Minibinder variants against a Filimonas response regulator receiver domain

Target sequence: MNTATLTFLVDDDAAYLYGIRKLIEYHHLCDKVVPFENGQQAMDYIRTHMDDASMLPDYILLDLEMPVMDGWQFMEEFMLIEPLMARKVTVYIVSSSIDERDKQKAKSISAITDYLVKPMNTQSLREVFQFVEEG

Starting binder, 85 residues: DEEKKAAEVIIEFIKEFAVFALESTDEEMKDFFKEIIKELLKKLVKRVGSKKFEEALEKLEKDDSDEDFEEFLEVLFDAYEEEEQ

A model of the two together, with the target as the first chain:
């Protein structure tokens, strides 16, 4: 029996979603990837399934600038429901922003594991999923 | 500039897959990576709307050899460098 790793990609950029999914698939970094086009879609899904650990992600790669519900608004709601969720979820911010205020804000939020700047590459993804290449 | 940041993201993905395509010895895998690059380039053209990116896409669609692919890469990255200016 294989343990399935589930990752949510929350980002309104279709090209980013396509590219990152293909890198994850090619390198076999994760068993299943589910894209969401904004924070609200992802939050609605999580609230619907929060009692079922098998439906919740191991990882969320979260963009900051999105329509409807941006990444900061998502984190505000996420932190309220996190104690009630059936499993622990690891959140990374993935954003084009190099603004130090955004980076410092992310560091001040314990629910955010790290802040990653786009563009993402293979090495950055391996670090997210904790894969280590042997030389 | 939002358009430049968006293009950079797509171009960096294309660079990754281009390396994979050039390093692959399996023709099926090369085709797989070339299809990914084609889809990414379609998204770049839709996002930025550059004539030069459209021409690069047309060249990739006619790709029949490793030499054609290398020419495509030169056309694409030359176009990208010009758009940054």
């Amino acid at each position: 029996m294989n343990t399935a790793t589930l990752t949510f990609l929350v980002d309104d950029d279709a090209a980013y979603l396509y590219g990152i999914r293909k890198l994850i698939e090619y390198h076999h970094l994760c068993d299943k990837v589910v894209p969401f086009e904004n924070g609200q879609q992802a939050m609605d899904y999580i609230r619907t399934h929060m009692d079922d650990a098998s439906m919740l992600p191991d990882y969320i790669l979260l963009d900051l600038e999105m329509p409807v519900m941006d990444g900061w608004q998502f984190m505000e709601e996420f932190m309220l429901i996190e104690p009630l969720m059936a499993r622990k979820v690891t959140v990374y911010i993935v954003s084009s922003s190099i603004d130090e205020r955004d980076k410092q804000k992310a560091k001040s939020i314990s629910a955010i594991t790290d802040y990653l700047v786009k563009p993402m590459n293979t090495q950055s993804l391996r670090e997210v999923f904790q894969f280590v290449e042997e030389g | 500039d939002e358009e430049k940041k968006a293009a950079e993201v797509i171009i960096e993905f294309i660079k990754e897959f281009a390396v994979f395509a050039l390093e692959s010895t399996d023709e099926e895998m090369k085709d797989f990576f070339k299809e990914i690059i084609k889809e990414l380039l379609k998204k770049l053209v839709k996002r930025v709307g550059s004539k030069k990116f459209e021409e690069a896409l047309e060249k990739l669609e006619k790709d029949d050899s490793d030499e054609d692919f290398e020419e495509f890469l030169e056309v694409l990255f030359d176009a990208y460098e010009e758009e940054e200016q």

The site centers on a target helix bearing A15, Y16, Y18, G19, K22, L23, Y26 and H27. Nearby lie the target's acidic D12, D13 and E65 and its stretch from K118 to T122. Binder helices 1 and 2 cover this surface.

All structures and effects here come from computer prediction, and none has been measured. Edits are always in the binder, and each variant is compared with the baseline, the best design up to that point.

1. F33->Y/I36->V ranks far worse. In the starting design, F33 rests against target Y26 and I36 against target K22. The edits add a hydroxyl to one and take a carbon from the other. The variant cannot be placed reliably on the target, so contacts cannot explain the drop.

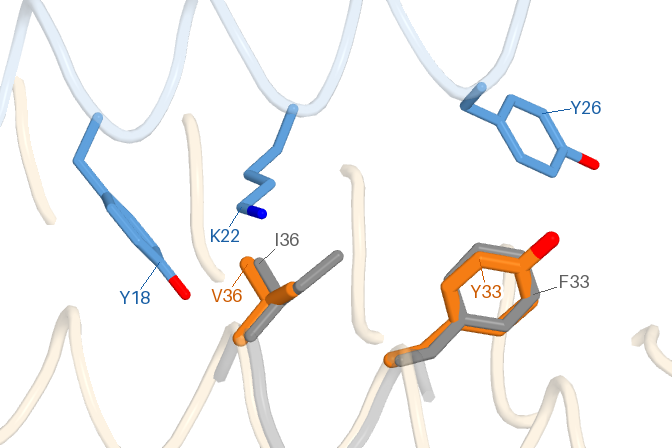
F33->Y/I36->V near target Y18, K22 and Y26, with old side chains gray, new ones orange and target residues blue. Dashes in these pictures mark polar contacts in a single prediction; the text goes by what most predictions agree on, which may be fewer bonds.

2. E8->Y/V9->D/F20->W/I36->V is predicted to be very harmful, and its binding position is uncertain. V9 lies against target Y16 and K118, where aspartate may be costly to bury. Larger side chains also replace E8, beside target P119, and F20, beside target L23, Y26 and H27. No single edit can be blamed.

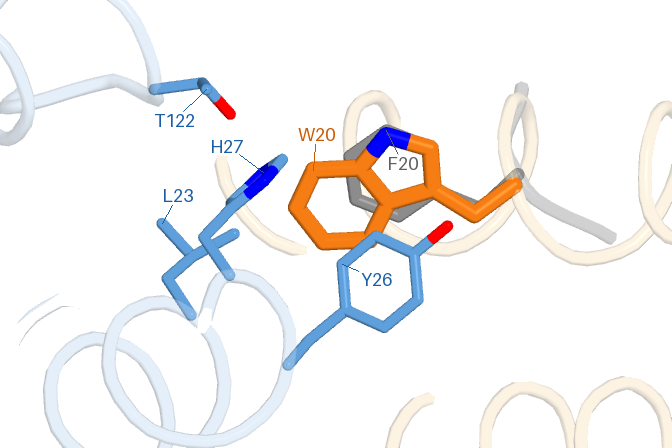
F20->W with target L23, Y26, H27 and T122.

3. F13->W/I36->W/E39->I/L40->K comes out far behind in the prediction, again without a dependable placement. F13 already fits against target Y16, G19, I20 and L23, so tryptophan may crowd it. A charge replacing L40 beside target Y18 could also hurt.

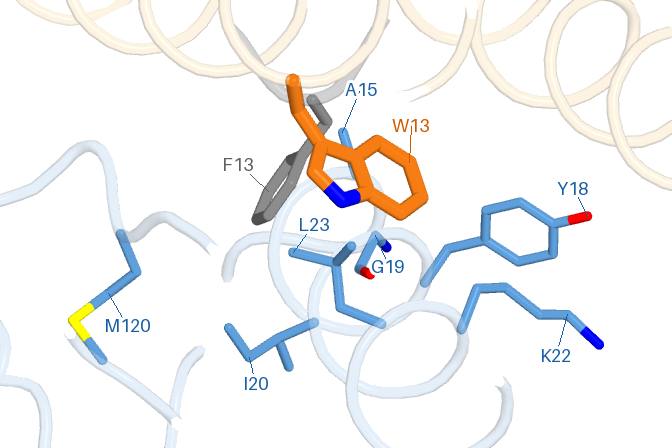
F13->W laid onto the earlier design's pose, with target G19, I20, L23 and M120.

4. E2->H/A6->K/F13->L/M29->E ranks better and becomes the baseline. H2 replaces a like-charge encounter with target E65 by a hydrogen bond, and K6 adds a salt bridge to target D12. E29 hydrogen-bonds to target Y26, which methionine only touched. The smaller L13 keeps target Y16 but gives up G19, I20 and L23. A better match to the acidic patch plausibly contributes, though no edit is tested alone.

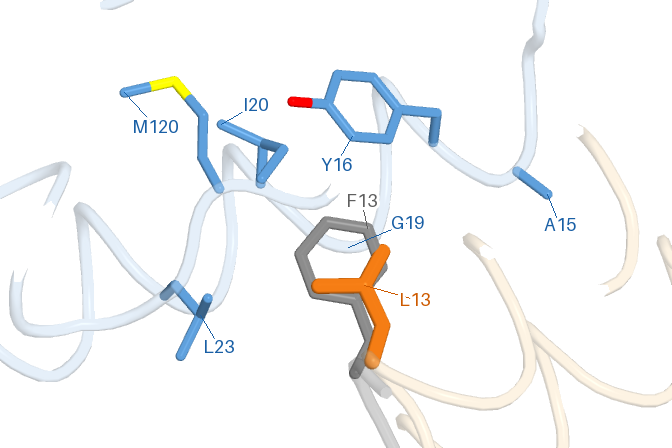
F13->L with target Y16, G19, I20 and L23.

5. I10->L/F33->Y/I36->V/K43->M is expected to enhance affinity, and all four edits are carried forward. Y33 moves from target Y26 to L23 and hydrogen-bonds to H27. V36 stays on target K22, L10 keeps target A15, and M43 covers target A15 and Y18 without lysine's charge. Binder H2 gains a hydrogen bond to target D12 and binder K5 a salt bridge to target E65, while E29 loses its hydrogen bond. The pair from variant 1 thus fares differently in new surroundings.

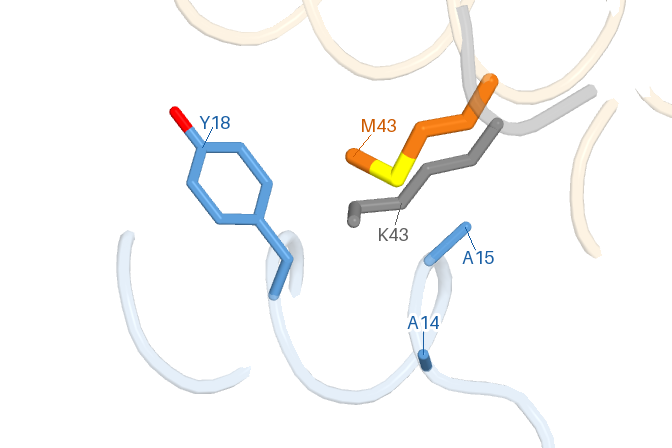
K43->M with target A14, A15 and Y18.

6. For V9->Y/F17->I/F32->I/E39->I, the predicted effect is strongly negative. Y9 adds target S96 to valine's contacts, but I17 loses target G19, and I32 leaves the target K22, L23 and Y26 that phenylalanine covered. I39 stays on target Y18. Binder K5 also loses its salt bridge. Bulk at 9 and lost coverage at 32 are both plausible causes.

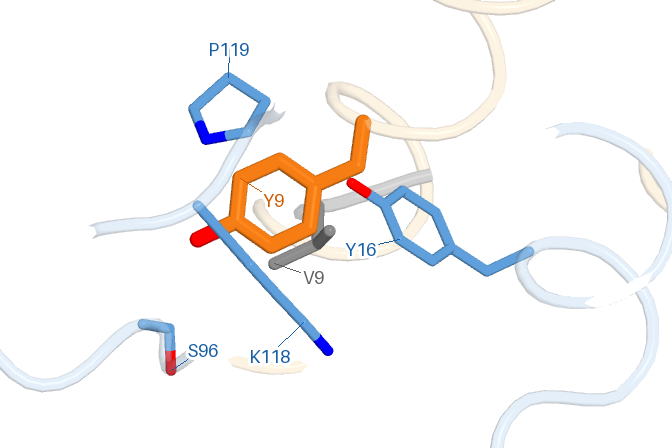
V9->Y with target Y16, S96, K118 and P119.

7. L10->G/E12->M/E29->R/Y33->L ranks worse. Glycine gives up the contact with target A15 and tends to weaken a helix. L33 touches target Y26 but loses L23 and the hydrogen bond to H27. M12 and R29 keep their partners, target P119 and Y26, so positions 10 and 33 are the likelier sources of the loss.

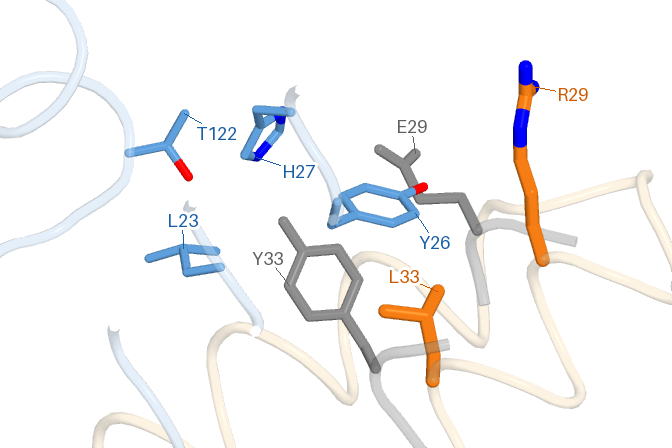
Y33->L/E29->R with target L23, Y26 and H27.

8. V9->I/E83->V is expected to reduce affinity. Isoleucine keeps target Y16 and K118 but trades P119 for S96. Position 83, in helix 4, stays clear of the target. This suggests that room at 9 is limited, although an indirect effect of V83 remains possible.

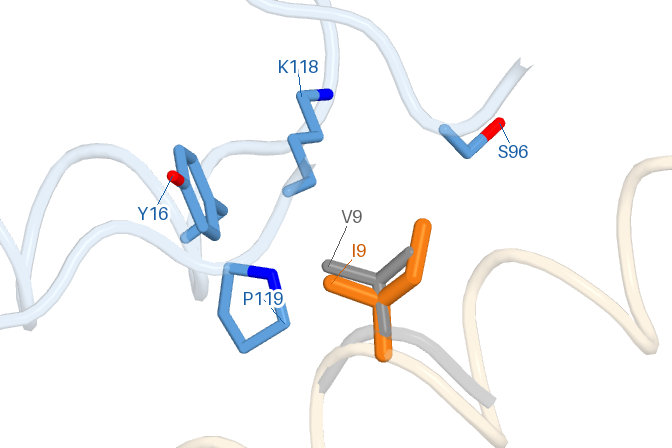
V9->I with target Y16, S96, K118 and P119.

9. L40->I/E84->L comes out ahead in the prediction and is the new baseline. L40 rested on target A15, whereas I40 only grazes A15, Y18 and G19, and position 84 is off the interface. Binder L10 now also reaches target D13 and Y16. The helices may settle differently, but the contacts do not clearly explain the gain.

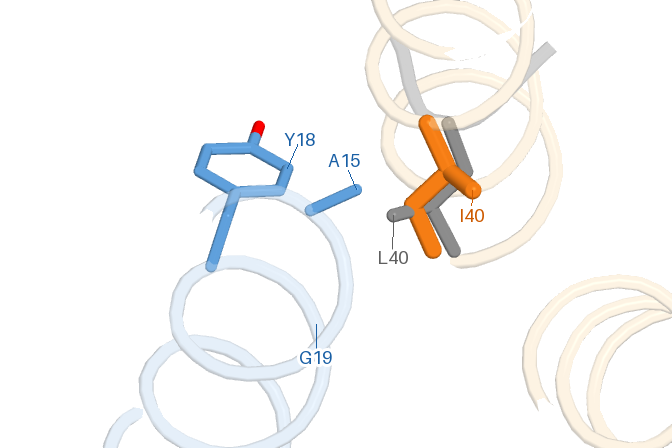
L40->I with target A15, Y18 and G19.

10. V9->A/F17->I/F20->Y/R47->Q is predicted to be harmless, with no clear gain, so the baseline stays. A9 merely brushes valine's target partners, I17 loses target G19, and Q47 reduces the salt bridge with target D13 to a hydrogen bond. Y20 gains a hydrogen bond to the backbone of target T122, which may offset these losses.

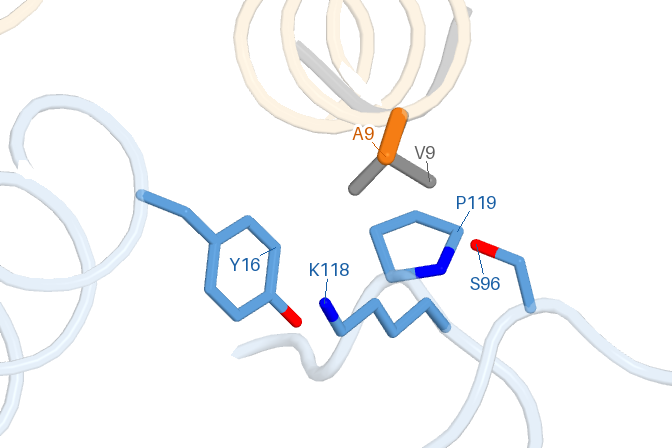
V9->A with target Y16, S96, K118 and P119.

11. H2->E/L13->V/E29->Y/F32->I ranks far worse. E2 gives up the hydrogen bonds to target D12 and E65 and again sets a negative charge beside E65, and binder K5 loses its salt bridge. V13 loses target P119, Y29 leaves target Y26, and I32 loses target K22. Repulsion at the acidic patch is a likely contributor.

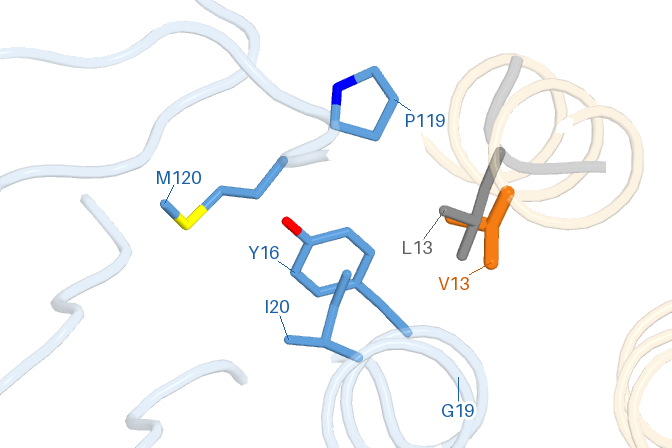
L13->V with target Y16, G19, I20 and P119.

12. L13->V/F17->Y leaves the predicted ranking about level and is not kept. V13 holds both target Y16 and P119 this time. Y17 retains target G19 and L23 and adds a hydrogen bond to the G19 backbone. Valine at 13 appears tolerable here, which points toward the other edits in variant 11.

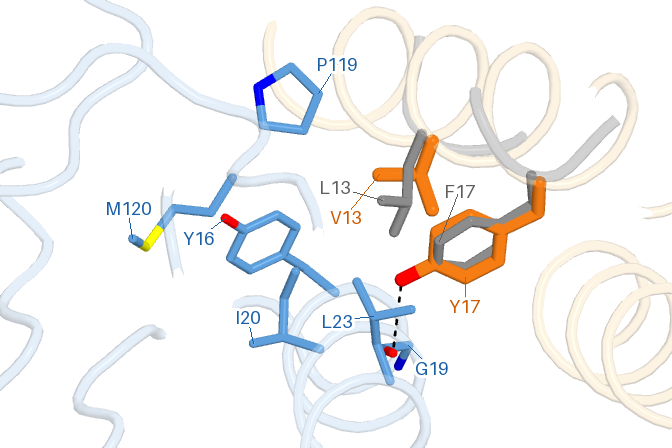
L13->V/F17->Y with target Y16, G19, L23 and P119.

13. For E16->L/F32->M, the predicted effect is neutral, and the baseline is unchanged. L16 keeps target N121 and adds L23, while M32 keeps target Y26 but loses K22. Binder F20 gains target L23 and H27, but binder H2 and K5 lose their links to target D12 and E65, respectively. Added nonpolar contact may balance the polar losses.

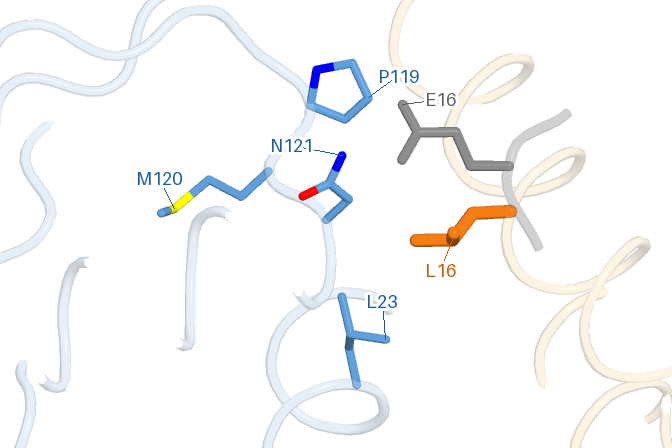
E16->L with target L23, P119 and N121.

14. L13->F/E16->K/S50->H/E54->K is predicted to be harmful. F13 regains target G19, I20 and L23, while binder Y33 loses its contact with that same L23. K16 shifts from target N121 to P119, and positions 50 and 54 remain off the interface. The larger ring may displace its neighbors, but the two charge reversals could matter too.

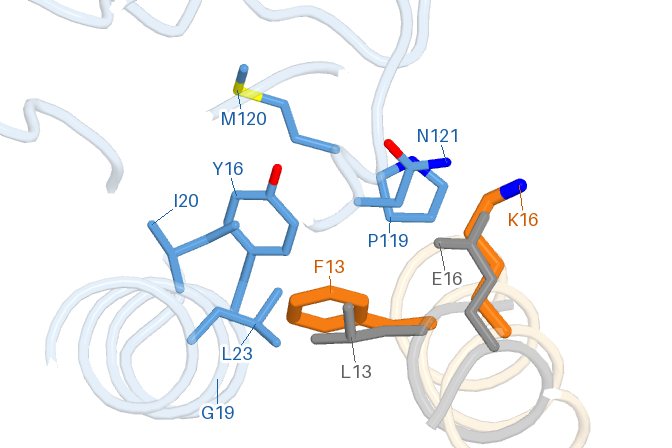
L13->F/E16->K with target Y16, G19, I20, L23, P119 and N121.

15. V9->P/E29->P comes out far behind in the prediction. P9 loses target P119, P29 only skims target Y26, and binder H2 lets go of target D12 and E65. Proline lacks the backbone NH that a helix needs, so distortion of helix 1 could explain the loss at its distant tip.

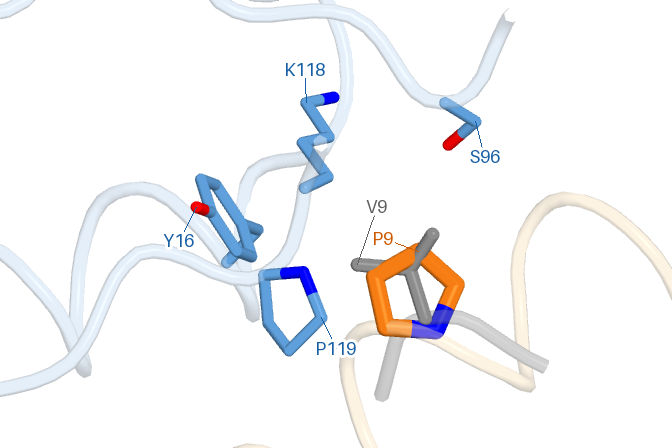
V9->P with target Y16, K118 and P119.

16. E12->R/I40->Y is expected to reduce affinity sharply, and no trustworthy complex emerges. In the baseline, E12 lies on target P119 and I40 sits close to target A15, Y18 and G19. A tyrosine ring may not fit that gap, though this variant alone cannot separate crowding from the charge reversal.

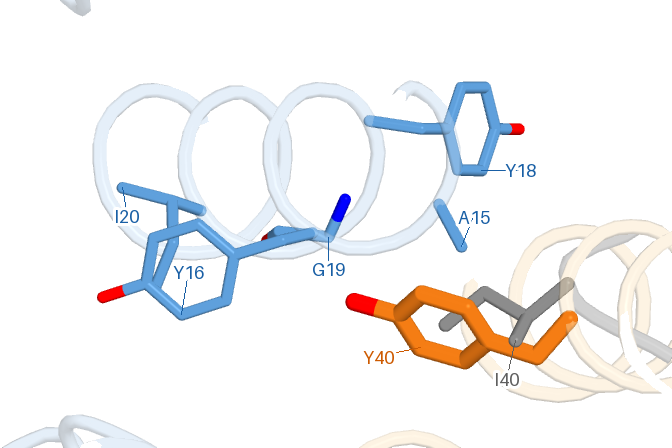
I40->Y with target A15, Y18 and G19.

17. L10->P/E12->D/E28->K/F32->L ranks far worse. P10 loses target D13 and Y16 and hardly reaches A15, and binder H2 again detaches from the acidic patch. D12 in the binder keeps target P119, K28 loses a faint contact with target Y26, and L32 loses target K22. A proline within helix 1 is the leading suspect.

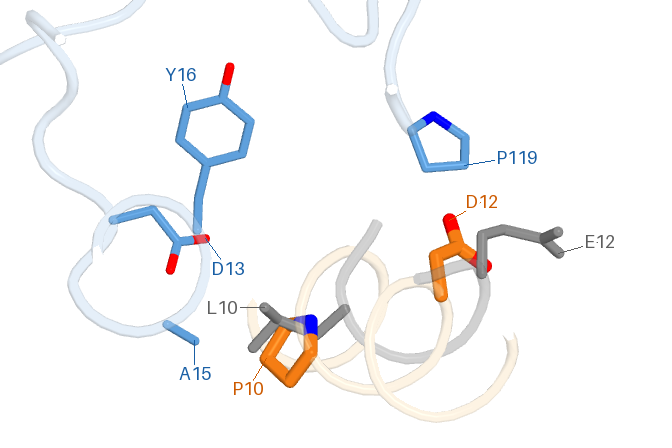
L10->P/E12->D with target D13, A15, Y16 and P119.

18. E12->R/E39->I is predicted to be harmless but no improvement, and is not adopted. R12 still lies on target P119 and I39 on target Y18, so these contacts seem not to need a negative charge. Since R12 is tolerated here, I40->Y is the probable cause of the drop in variant 16.

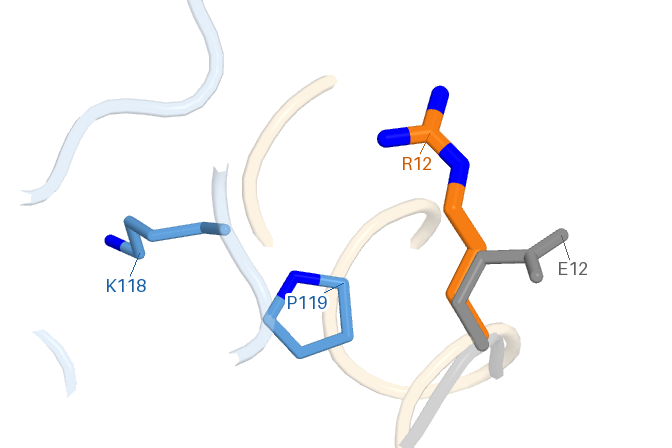
E12->R with target K118 and P119.

19. For L10->F/E12->A/E16->D/F32->N, the predicted effect is strongly negative. F10 keeps only target A15, N32 scarcely meets target Y26, and binder H2 loses target D12 and E65. A12 retains target P119, and D16 adds a hydrogen bond to the backbone of target T122. A poorly fitting ring at 10 and a small polar residue at 32 may outweigh that addition.

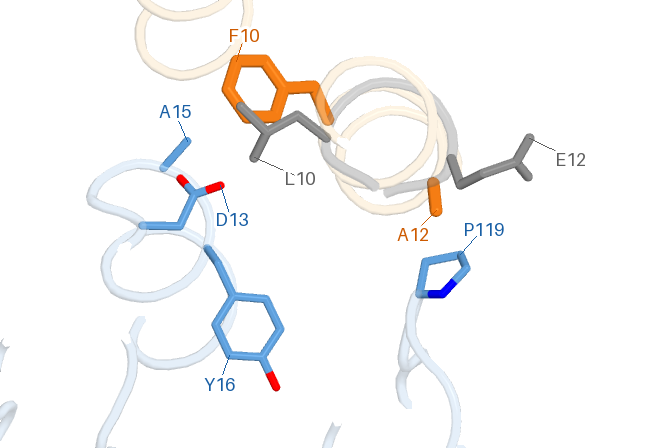
L10->F/E12->A with target D13, A15, Y16 and P119.

The best design overall is variant 9, which combines the edits of variants 4, 5 and 9. It ranks far better than the starting design, and its interface is predicted with confidence.

Final sequence: DHEKKKAEVLIELIKEFAVFALESTDEEEKDFYKEVIKEILKMLVKRVGSKKFEEALEKLEKDDSDEDFEEFLEVLFDAYEEELQ

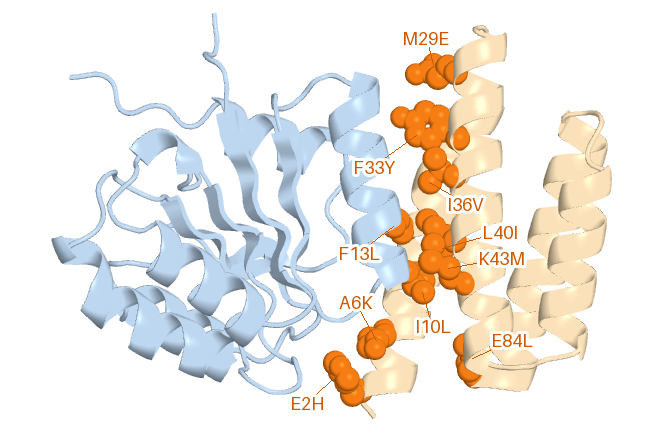
The final complex, with the target pale blue, the binder pale orange and side chains that differ from the start as orange spheres.

The predictions favor a binder that meets the target's acidic D12, D13 and E65 with hydrogen-bond donors and positive charges, here H2, K5, K6 and R47. Along helix 1, they favor modest nonpolar side chains: V9, L10 and L13 around target A15, Y16 and P119, followed by F17 over target G19 and L23.

On helix 2, the favored set is F32 across target K22 and Y26, Y33 bonded to target H27, V36 on target K22, a compact I40, and M43 over target A15 and Y18. Binder positions 12, 16 and 39 appear more permissive.

The predictions argue against a negative charge at binder position 2, proline within helix 1, glycine or a ring at 10, and extra bulk at 9 or 40. They also lean against large aromatics at 13 and short replacements at 32. Because every variant combines edits, these preferences are inferences, and they can shift with the surrounding sequence.